# Mutating a nanobody against an archaeal zinc ribbon protein

The target is a putative zinc ribbon domain-containing protein from Archaea, or possibly one domain of it. The nanobody covers a helix lined with charged and polar side chains, a neighbouring patch of cysteine, methionine and histidine, and a short acidic stretch. All structures and outcomes here come from a prediction model, so real binding may differ.

Target sequence: MSLALRCESCGMPMATNEEHGAQNPDNPYCIHCTDMKGKLLSFEKKFEDLVKSAMDTRWMNREQAEKSVLGQMGQMPAWRDRVAQMKPGTSAAR

Starting nanobody: EVQLVESGGGVVQPGGSLRLSCVASRIIVSRHYMAWYRQTPGNQRDWLATINSDGETRYADSVKGRFTVSRDNAKNTVYLQMNSLRPEDTALYYCRDYFYDYWGQGTLVTVSS

A model of the two together, with the target as the first chain:
Amino acid sequence: MSLALRCESCGMPMATNEEHGAQNPDNPYCIHCTDMKGKLLSFEKKFEDLVKSAMDTRWMNREQAEKSVLGQMGQMPAWRDRVAQMKPGTSAAR
Amino acid sequence: EVQLVESGGGVVQPGGSLRLSCVASRIIVSRHYMAWYRQTPGNQRDWLATINSDGETRYADSVKGRFTVSRDNAKNTVYLQMNSLRPEDTALYYCRDYFYDYWGQGTLVTVSS
């Protein structure tokens, strides 16, 4: 059994039950990535929040921040399939 | 470089109130998820409250109804208003930029008669 669980949306450790969504220790997502009922927020909401923070924290323009955030989210179980669908698939693209 | 500086800690009697401040530099606090944590010796840091970029607030059950997180965007400052303080609230209190894991150095709150 894992001693410390990490949020499957953002990767941050959830050290106490209260840090899990809806304060439910079985919730794989943290309070910061879920609504009041413990439901994972939309990809669009999390993406925009992270992009705004990245632009501010890293002195990136929006395009740079979006690329960085997609890389981060694409490593998370919650978002990796969604992010993979946004990348070029076969070389059929222009 | 991002800096978070907490202040407002001190000694207070049970039932008293304190307001903690967290002044941020090099970030705009209203674009970040800003959180308060506390720590007692030998224990992990406990999450207390968060204000997200939309201004929504969340609280741990242990402080809900007694503590209020807020911000003043003109001063780039996050506050923790602590009411009805108890001896078990004695701790070092930290401000945190949650997703980028920046922490302040903490401010000490002691609740004793």

Numbering runs sequentially along each chain rather than following an antibody scheme. Each step mutates the template, the best design so far, and is compared with it. The starting nanobody is the first template.

## Step 1: H32R/F99W

H32R/F99W is predicted to weaken binding. In CDR1, Arg32 turns the histidine's hydrogen bond with target Asp56 into a salt bridge and reaches target Thr57. In CDR3, Trp99 keeps most of the phenylalanine's packing but loses target His32, while binder Tyr100 and Tyr102 also shed contacts. The larger side chains may unsettle CDR3, and the template stays.

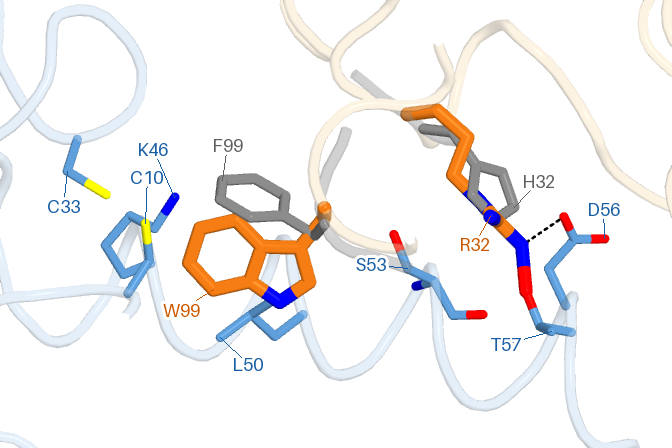
H32R/F99W near target Cys10, Leu50 and Asp56, with old side chains gray, new ones orange and target residues blue. The close-ups each come from a single predicted structure, whose polar contacts are dashed; the text follows the consensus of the predictions, so the two can differ.

## Step 2: D97W/Y100L

With D97W/Y100L, the modelled interface deteriorates sharply, and no reliable pose emerges. In the template's CDR3, Asp97 only grazes target Thr57, while Tyr100 lies against target Ser53, Ala54 and Thr57. A bulky tryptophan could distort the loop, but the two mutations cannot be separated.

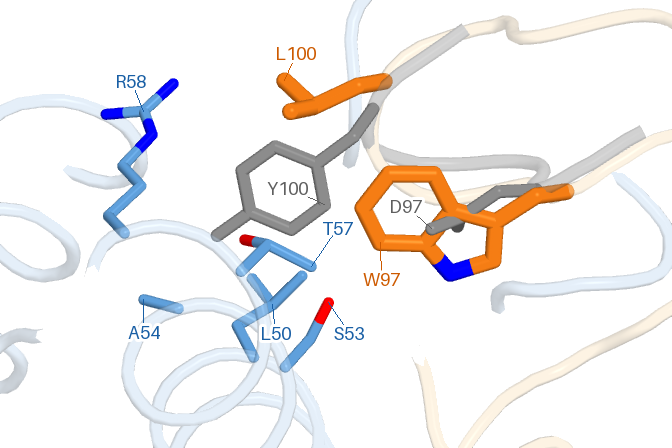
D97W/Y100L beside target Ser53, Ala54 and Thr57.

## Step 3: Y33F/R58E

Y33F/R58E gives a large predicted loss, leaving the placement uncertain. Tyr33 in CDR1 normally packs on target His32 and hydrogen-bonds to target Asp49, a bond that phenylalanine cannot make. Arg58 in CDR2 bonds to the target backbone at Ile31 and Thr34. Glutamate cannot donate those bonds and would bring negative charge near target Asp35.

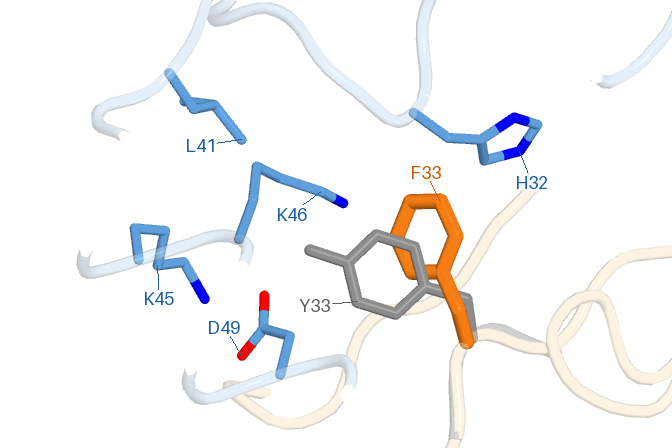
Y33F near target His32 and Asp49, with the variant laid onto the template's pose.

## Step 4: Y33F/Y102A

Y33F/Y102A is inferior by the score. Phe33 still rests on target His32 but loses Asp49, and in CDR3, Ala102 gives up the tyrosine's contact with target Thr57. Binder Thr50 and Ser53 also lose hydrogen bonds, suggesting that the Tyr33 hydroxyl helps organize its neighbours. A new salt bridge from binder Arg96 to target Glu19 does not rescue the variant.

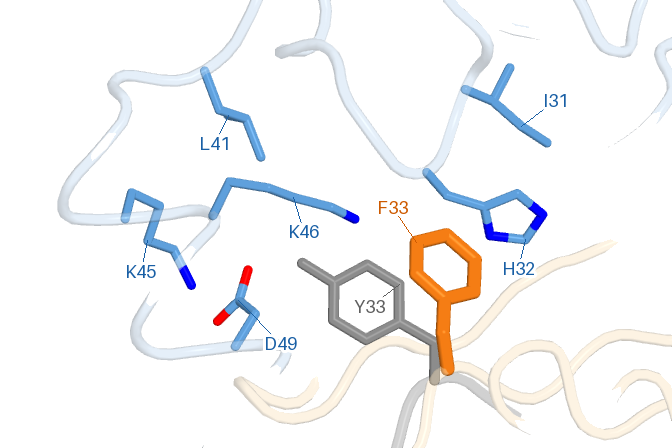
Y33F among target His32, Lys46 and Asp49.

## Step 5: Y33R/R58L

Y33R/R58L is predicted to diminish binding greatly, and the model cannot place the nanobody with confidence. Arginine might seem a good partner for target Asp49, but it sacrifices the tyrosine ring and would sit near target Lys45 and Lys46. Leu58, meanwhile, has no side-chain donors for the target backbone.

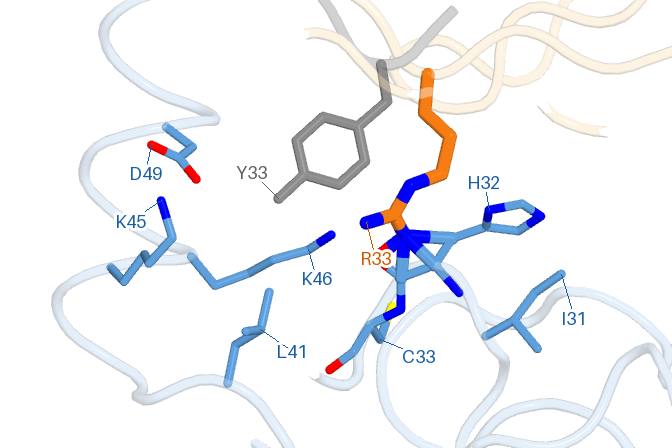
Y33R near target Lys45, Lys46 and Asp49.

## Step 6: Y33R/Y98L

Y33R/Y98L is also far inferior by the score, with no dependable pose. In the template, Tyr98 of CDR3 packs on target Met12, Cys30 and His32. This pair removes aromatic rings that both touch that histidine, which may explain the result even with binder Arg58 intact.

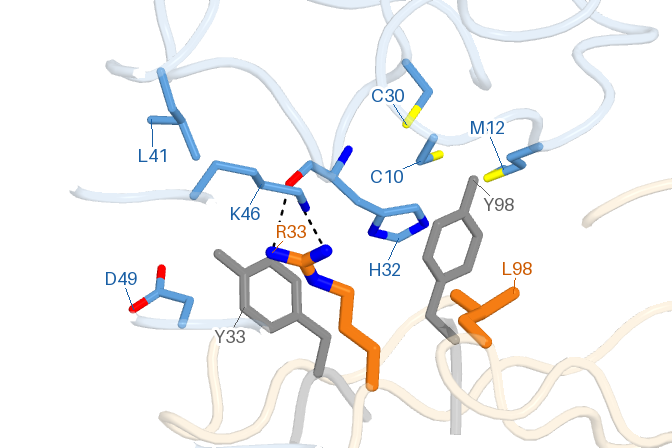
Y33R/Y98L around target Met12, Cys30, His32 and Asp49.

## Step 7: R58L/Y100F

R58L/Y100F brings a steep predicted loss and an unresolved pose. Phe100 lacks the hydroxyl with which tyrosine can bond to the backbone of target Ala54, and Leu58 cannot reproduce the arginine's backbone bonds. The second change is chemically more drastic, though its share is unknown.

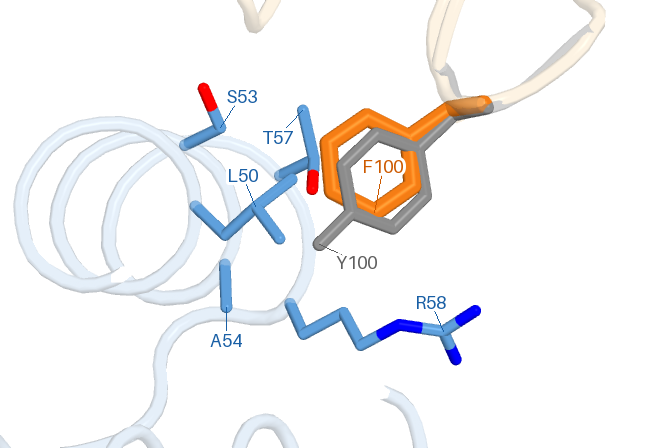
Y100F beside target Ser53, Ala54 and Thr57.

## Step 8: Y33W/Y102K

Under Y33W/Y102K, the modelled interface deteriorates badly, and no trustworthy arrangement remains. Tryptophan is aromatic, but it is wider than tyrosine and holds its donor elsewhere, so it may not fit between target His32 and Asp49. Lys102 replaces the ring that lay on target Thr57 with a flexible, charged chain.

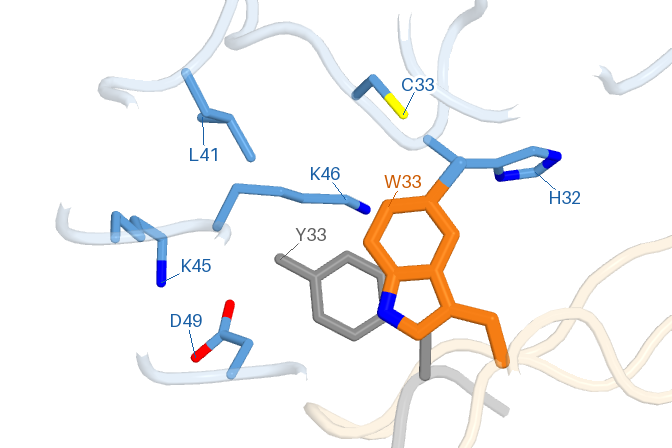
Y33W near target His32 and Asp49.

## Step 9: I28N/Y100N

I28N/Y100N is predicted to strengthen binding and becomes the template. In CDR1, Asn28 retains the backbone hydrogen bond to target Asp56 but not the isoleucine's packing. Asn100 touches only target Thr57, giving up Ser53 and Ala54. These thinner contacts do not explain the gain, although small polar side chains may suit this polar helix.

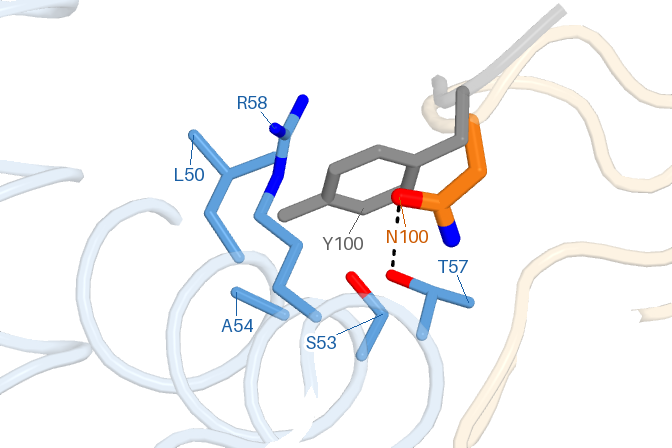
Y100N beside target Ser53, Ala54 and Thr57.

## Step 10: R31H/T50L

R31H/T50L yields a predicted loss. In this template, Arg31 of CDR1 forms a salt bridge with target Asp56, which histidine reduces to a hydrogen bond. In CDR2, Leu50 packs on target Ile31 and His32 but forfeits the threonine's hydrogen bond to that histidine. Binder Phe99 also slips away from target Cys10, His32 and Cys33. The added packing apparently cannot repay these losses.

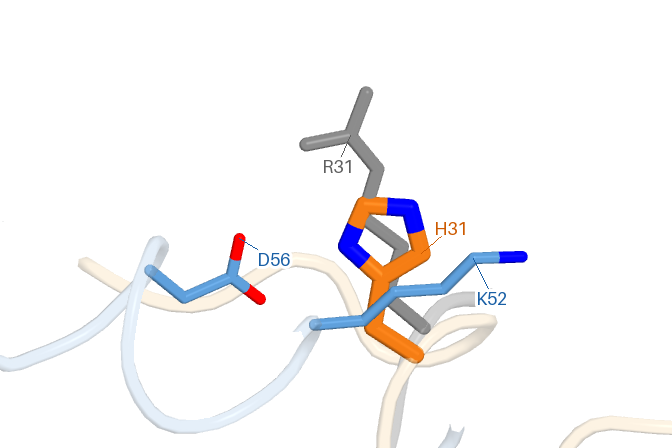
R31H next to target Lys52 and Asp56.

## Step 11: Y33I/R58Q

Y33I/R58Q is predicted to weaken binding substantially. Ile33 keeps contact with target His32 but loses Asp49. Gln58 preserves much of the arginine's role, bonding to the target backbone at Ile31 and Thr34, yet it misses the bond this template makes to Asp35. Both positions thus lose a link to a target aspartate.

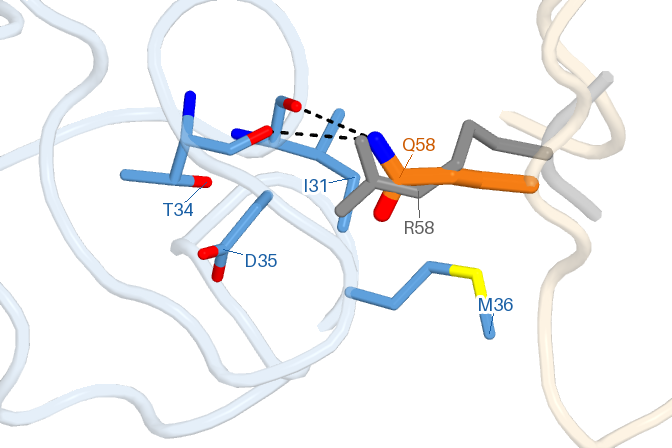
R58Q against target Ile31, Thr34, Asp35 and Met36.

## Step 12: Y33M/R58K

By the score, Y33M/R58K is far inferior. Met33 likewise touches target His32 without reaching Asp49. Lys58 keeps the positive charge and the bonds to target Ile31 and Thr34, but loses the Asp35 backbone bond and the packing on Ile31 and Met36. Arginine's broad, flat tip may matter beyond its charge.

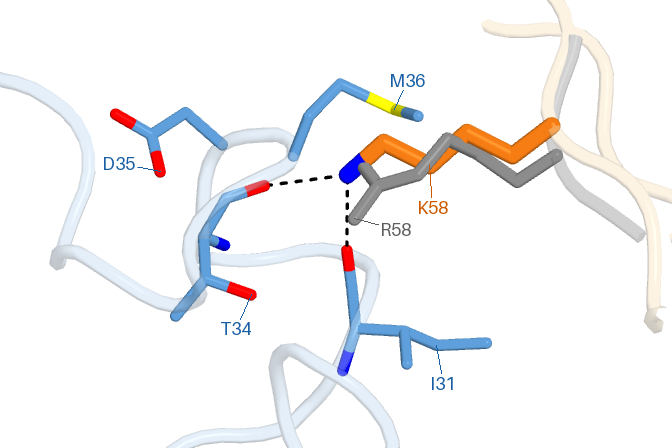
R58K against target Ile31, Thr34, Asp35 and Met36.

## Step 13: I27K/N100F

The modelled interface deteriorates with I27K/N100F. In CDR1, Lys27 hardly reaches target Asp56, where isoleucine packed, so the opposite charge earns no salt bridge. Phe100 trades target Thr57 for target Ser53, Ala54 and Arg58. Hydrogen bonds from binder Asn28, Tyr37 and Arg58 disappear, perhaps because the nanobody shifts to accommodate the ring.

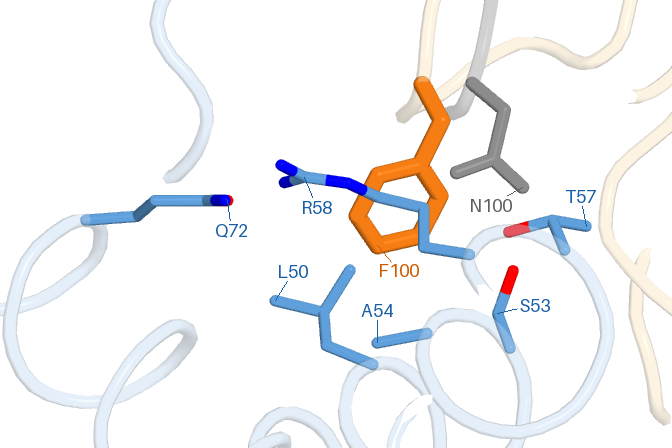
N100F beside target Ser53, Ala54 and Arg58.

## Step 14: S53D/N100S

S53D/N100S is superior by the score and is carried forward as the template. Binder Ser53 in CDR2 hydrogen-bonded to target Asp49, whereas Asp53 forms salt bridges with target Lys45 and Lys52. These plausibly outweigh its closeness to the like charge of Asp49. Ser100 keeps the contact with target Thr57 and may also contribute. Elsewhere, binder Asp61 gains a backbone bond to target Gln23, while Asn28 loses its bond to target Asp56.

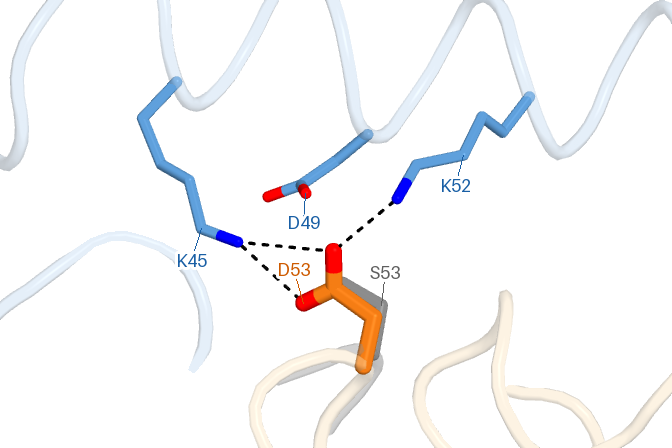
S53D among target Lys45, Asp49 and Lys52.

## Step 15: R31K/Y33F

R31K/Y33F is predicted to diminish binding sharply. Arg31 packed on target Lys52 and paired with Asp56, but Lys31 merely brushes the former and loses the salt bridge. Phe33 retains packing on target His32 and Asp49 without the hydrogen bond. Both mutations look conservative, yet each removes a specific polar interaction.

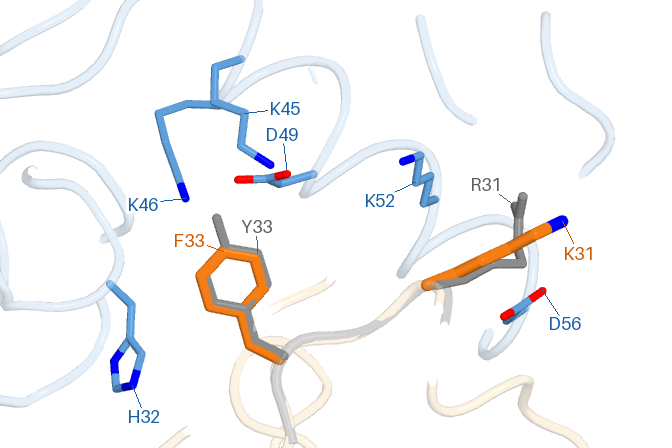
R31K/Y33F near target His32, Asp49, Lys52 and Asp56.

## Step 16: R31K/Y33L

R31K/Y33L produces another large predicted loss, this time without a credible pose. Leucine lacks both the hydroxyl for target Asp49 and the ring for target His32. Since only position 33 differs from the previous variant, the ring may help hold the nanobody in place when Arg31 is absent.

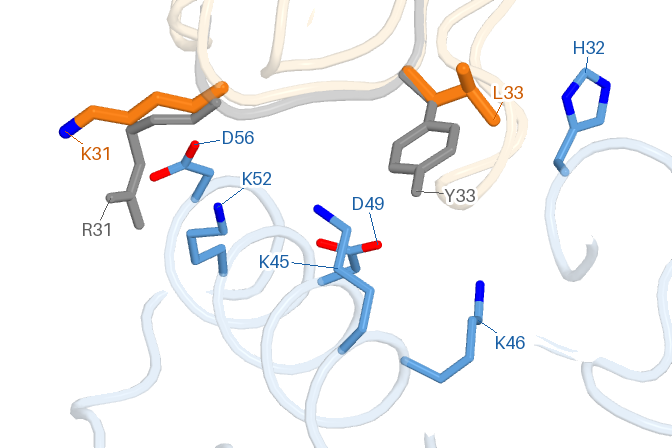
R31K/Y33L near target His32, Asp49, Lys52 and Asp56.

## Step 17: Y33D/Y102V

Y33D/Y102V is predicted to weaken binding considerably. Asp33 hydrogen-bonds to target His32 but abandons Asp49, whose charge would repel it. Val102 makes no lasting contact where tyrosine met target Thr57. Binder Thr50 also loses target His32, and binder Asp53 loses target Lys52, so the disturbance extends into CDR2.

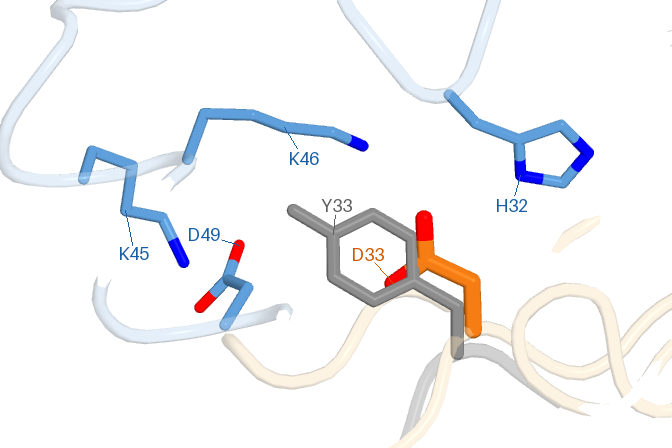
Y33D near target His32, Lys45 and Asp49.

## The final design

The best design is the template from step 14, which differs from the start by I28N/S53D/Y100S. It is far superior to the starting nanobody by the score, and its interface is modelled with confidence.

Final nanobody: EVQLVESGGGVVQPGGSLRLSCVASRINVSRHYMAWYRQTPGNQRDWLATINDDGETRYADSVKGRFTVSRDNAKNTVYLQMNSLRPEDTALYYCRDYFSDYWGQGTLVTVSS

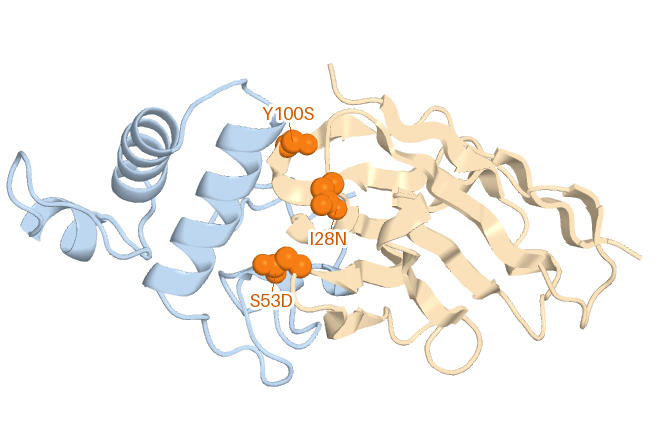
The whole final complex, with the target pale blue, the binder pale orange and side chains that differ from the start as orange spheres.

## What this target wants from a binder

The predictions favor tyrosine at binder position 33, with its ring on target His32 and its hydroxyl bonded to Asp49. They also favor arginine at 58, gripping the target backbone at Ile31, Thr34 and Asp35. Every variant that replaces either residue fares worse, although each carries a second mutation, so individual costs remain inferences.

Along the helix, the preferred pattern matches charges: binder Asp53 and Asp54 face the target's lysines, while binder Arg31 and His32 meet target Asp56. Near target Thr57, a small polar residue at position 100 accompanies both predicted gains, as does Asn28, and binder Tyr102 supplies packing.

On the neighbouring patch, the modelled interface rests on binder Tyr98 against target Met12, binder Phe99 against target Cys10 and Leu50, and binder Thr50 bonded to target His32. Framework Tyr37 and Trp47 cover the acidic stretch at target Glu18 and Glu19.

The predictions argue against swapping these arginines for lysine, adding bulk at binder positions 97, 99 or 100, and trading well-placed hydrogen bonds for hydrophobic packing alone.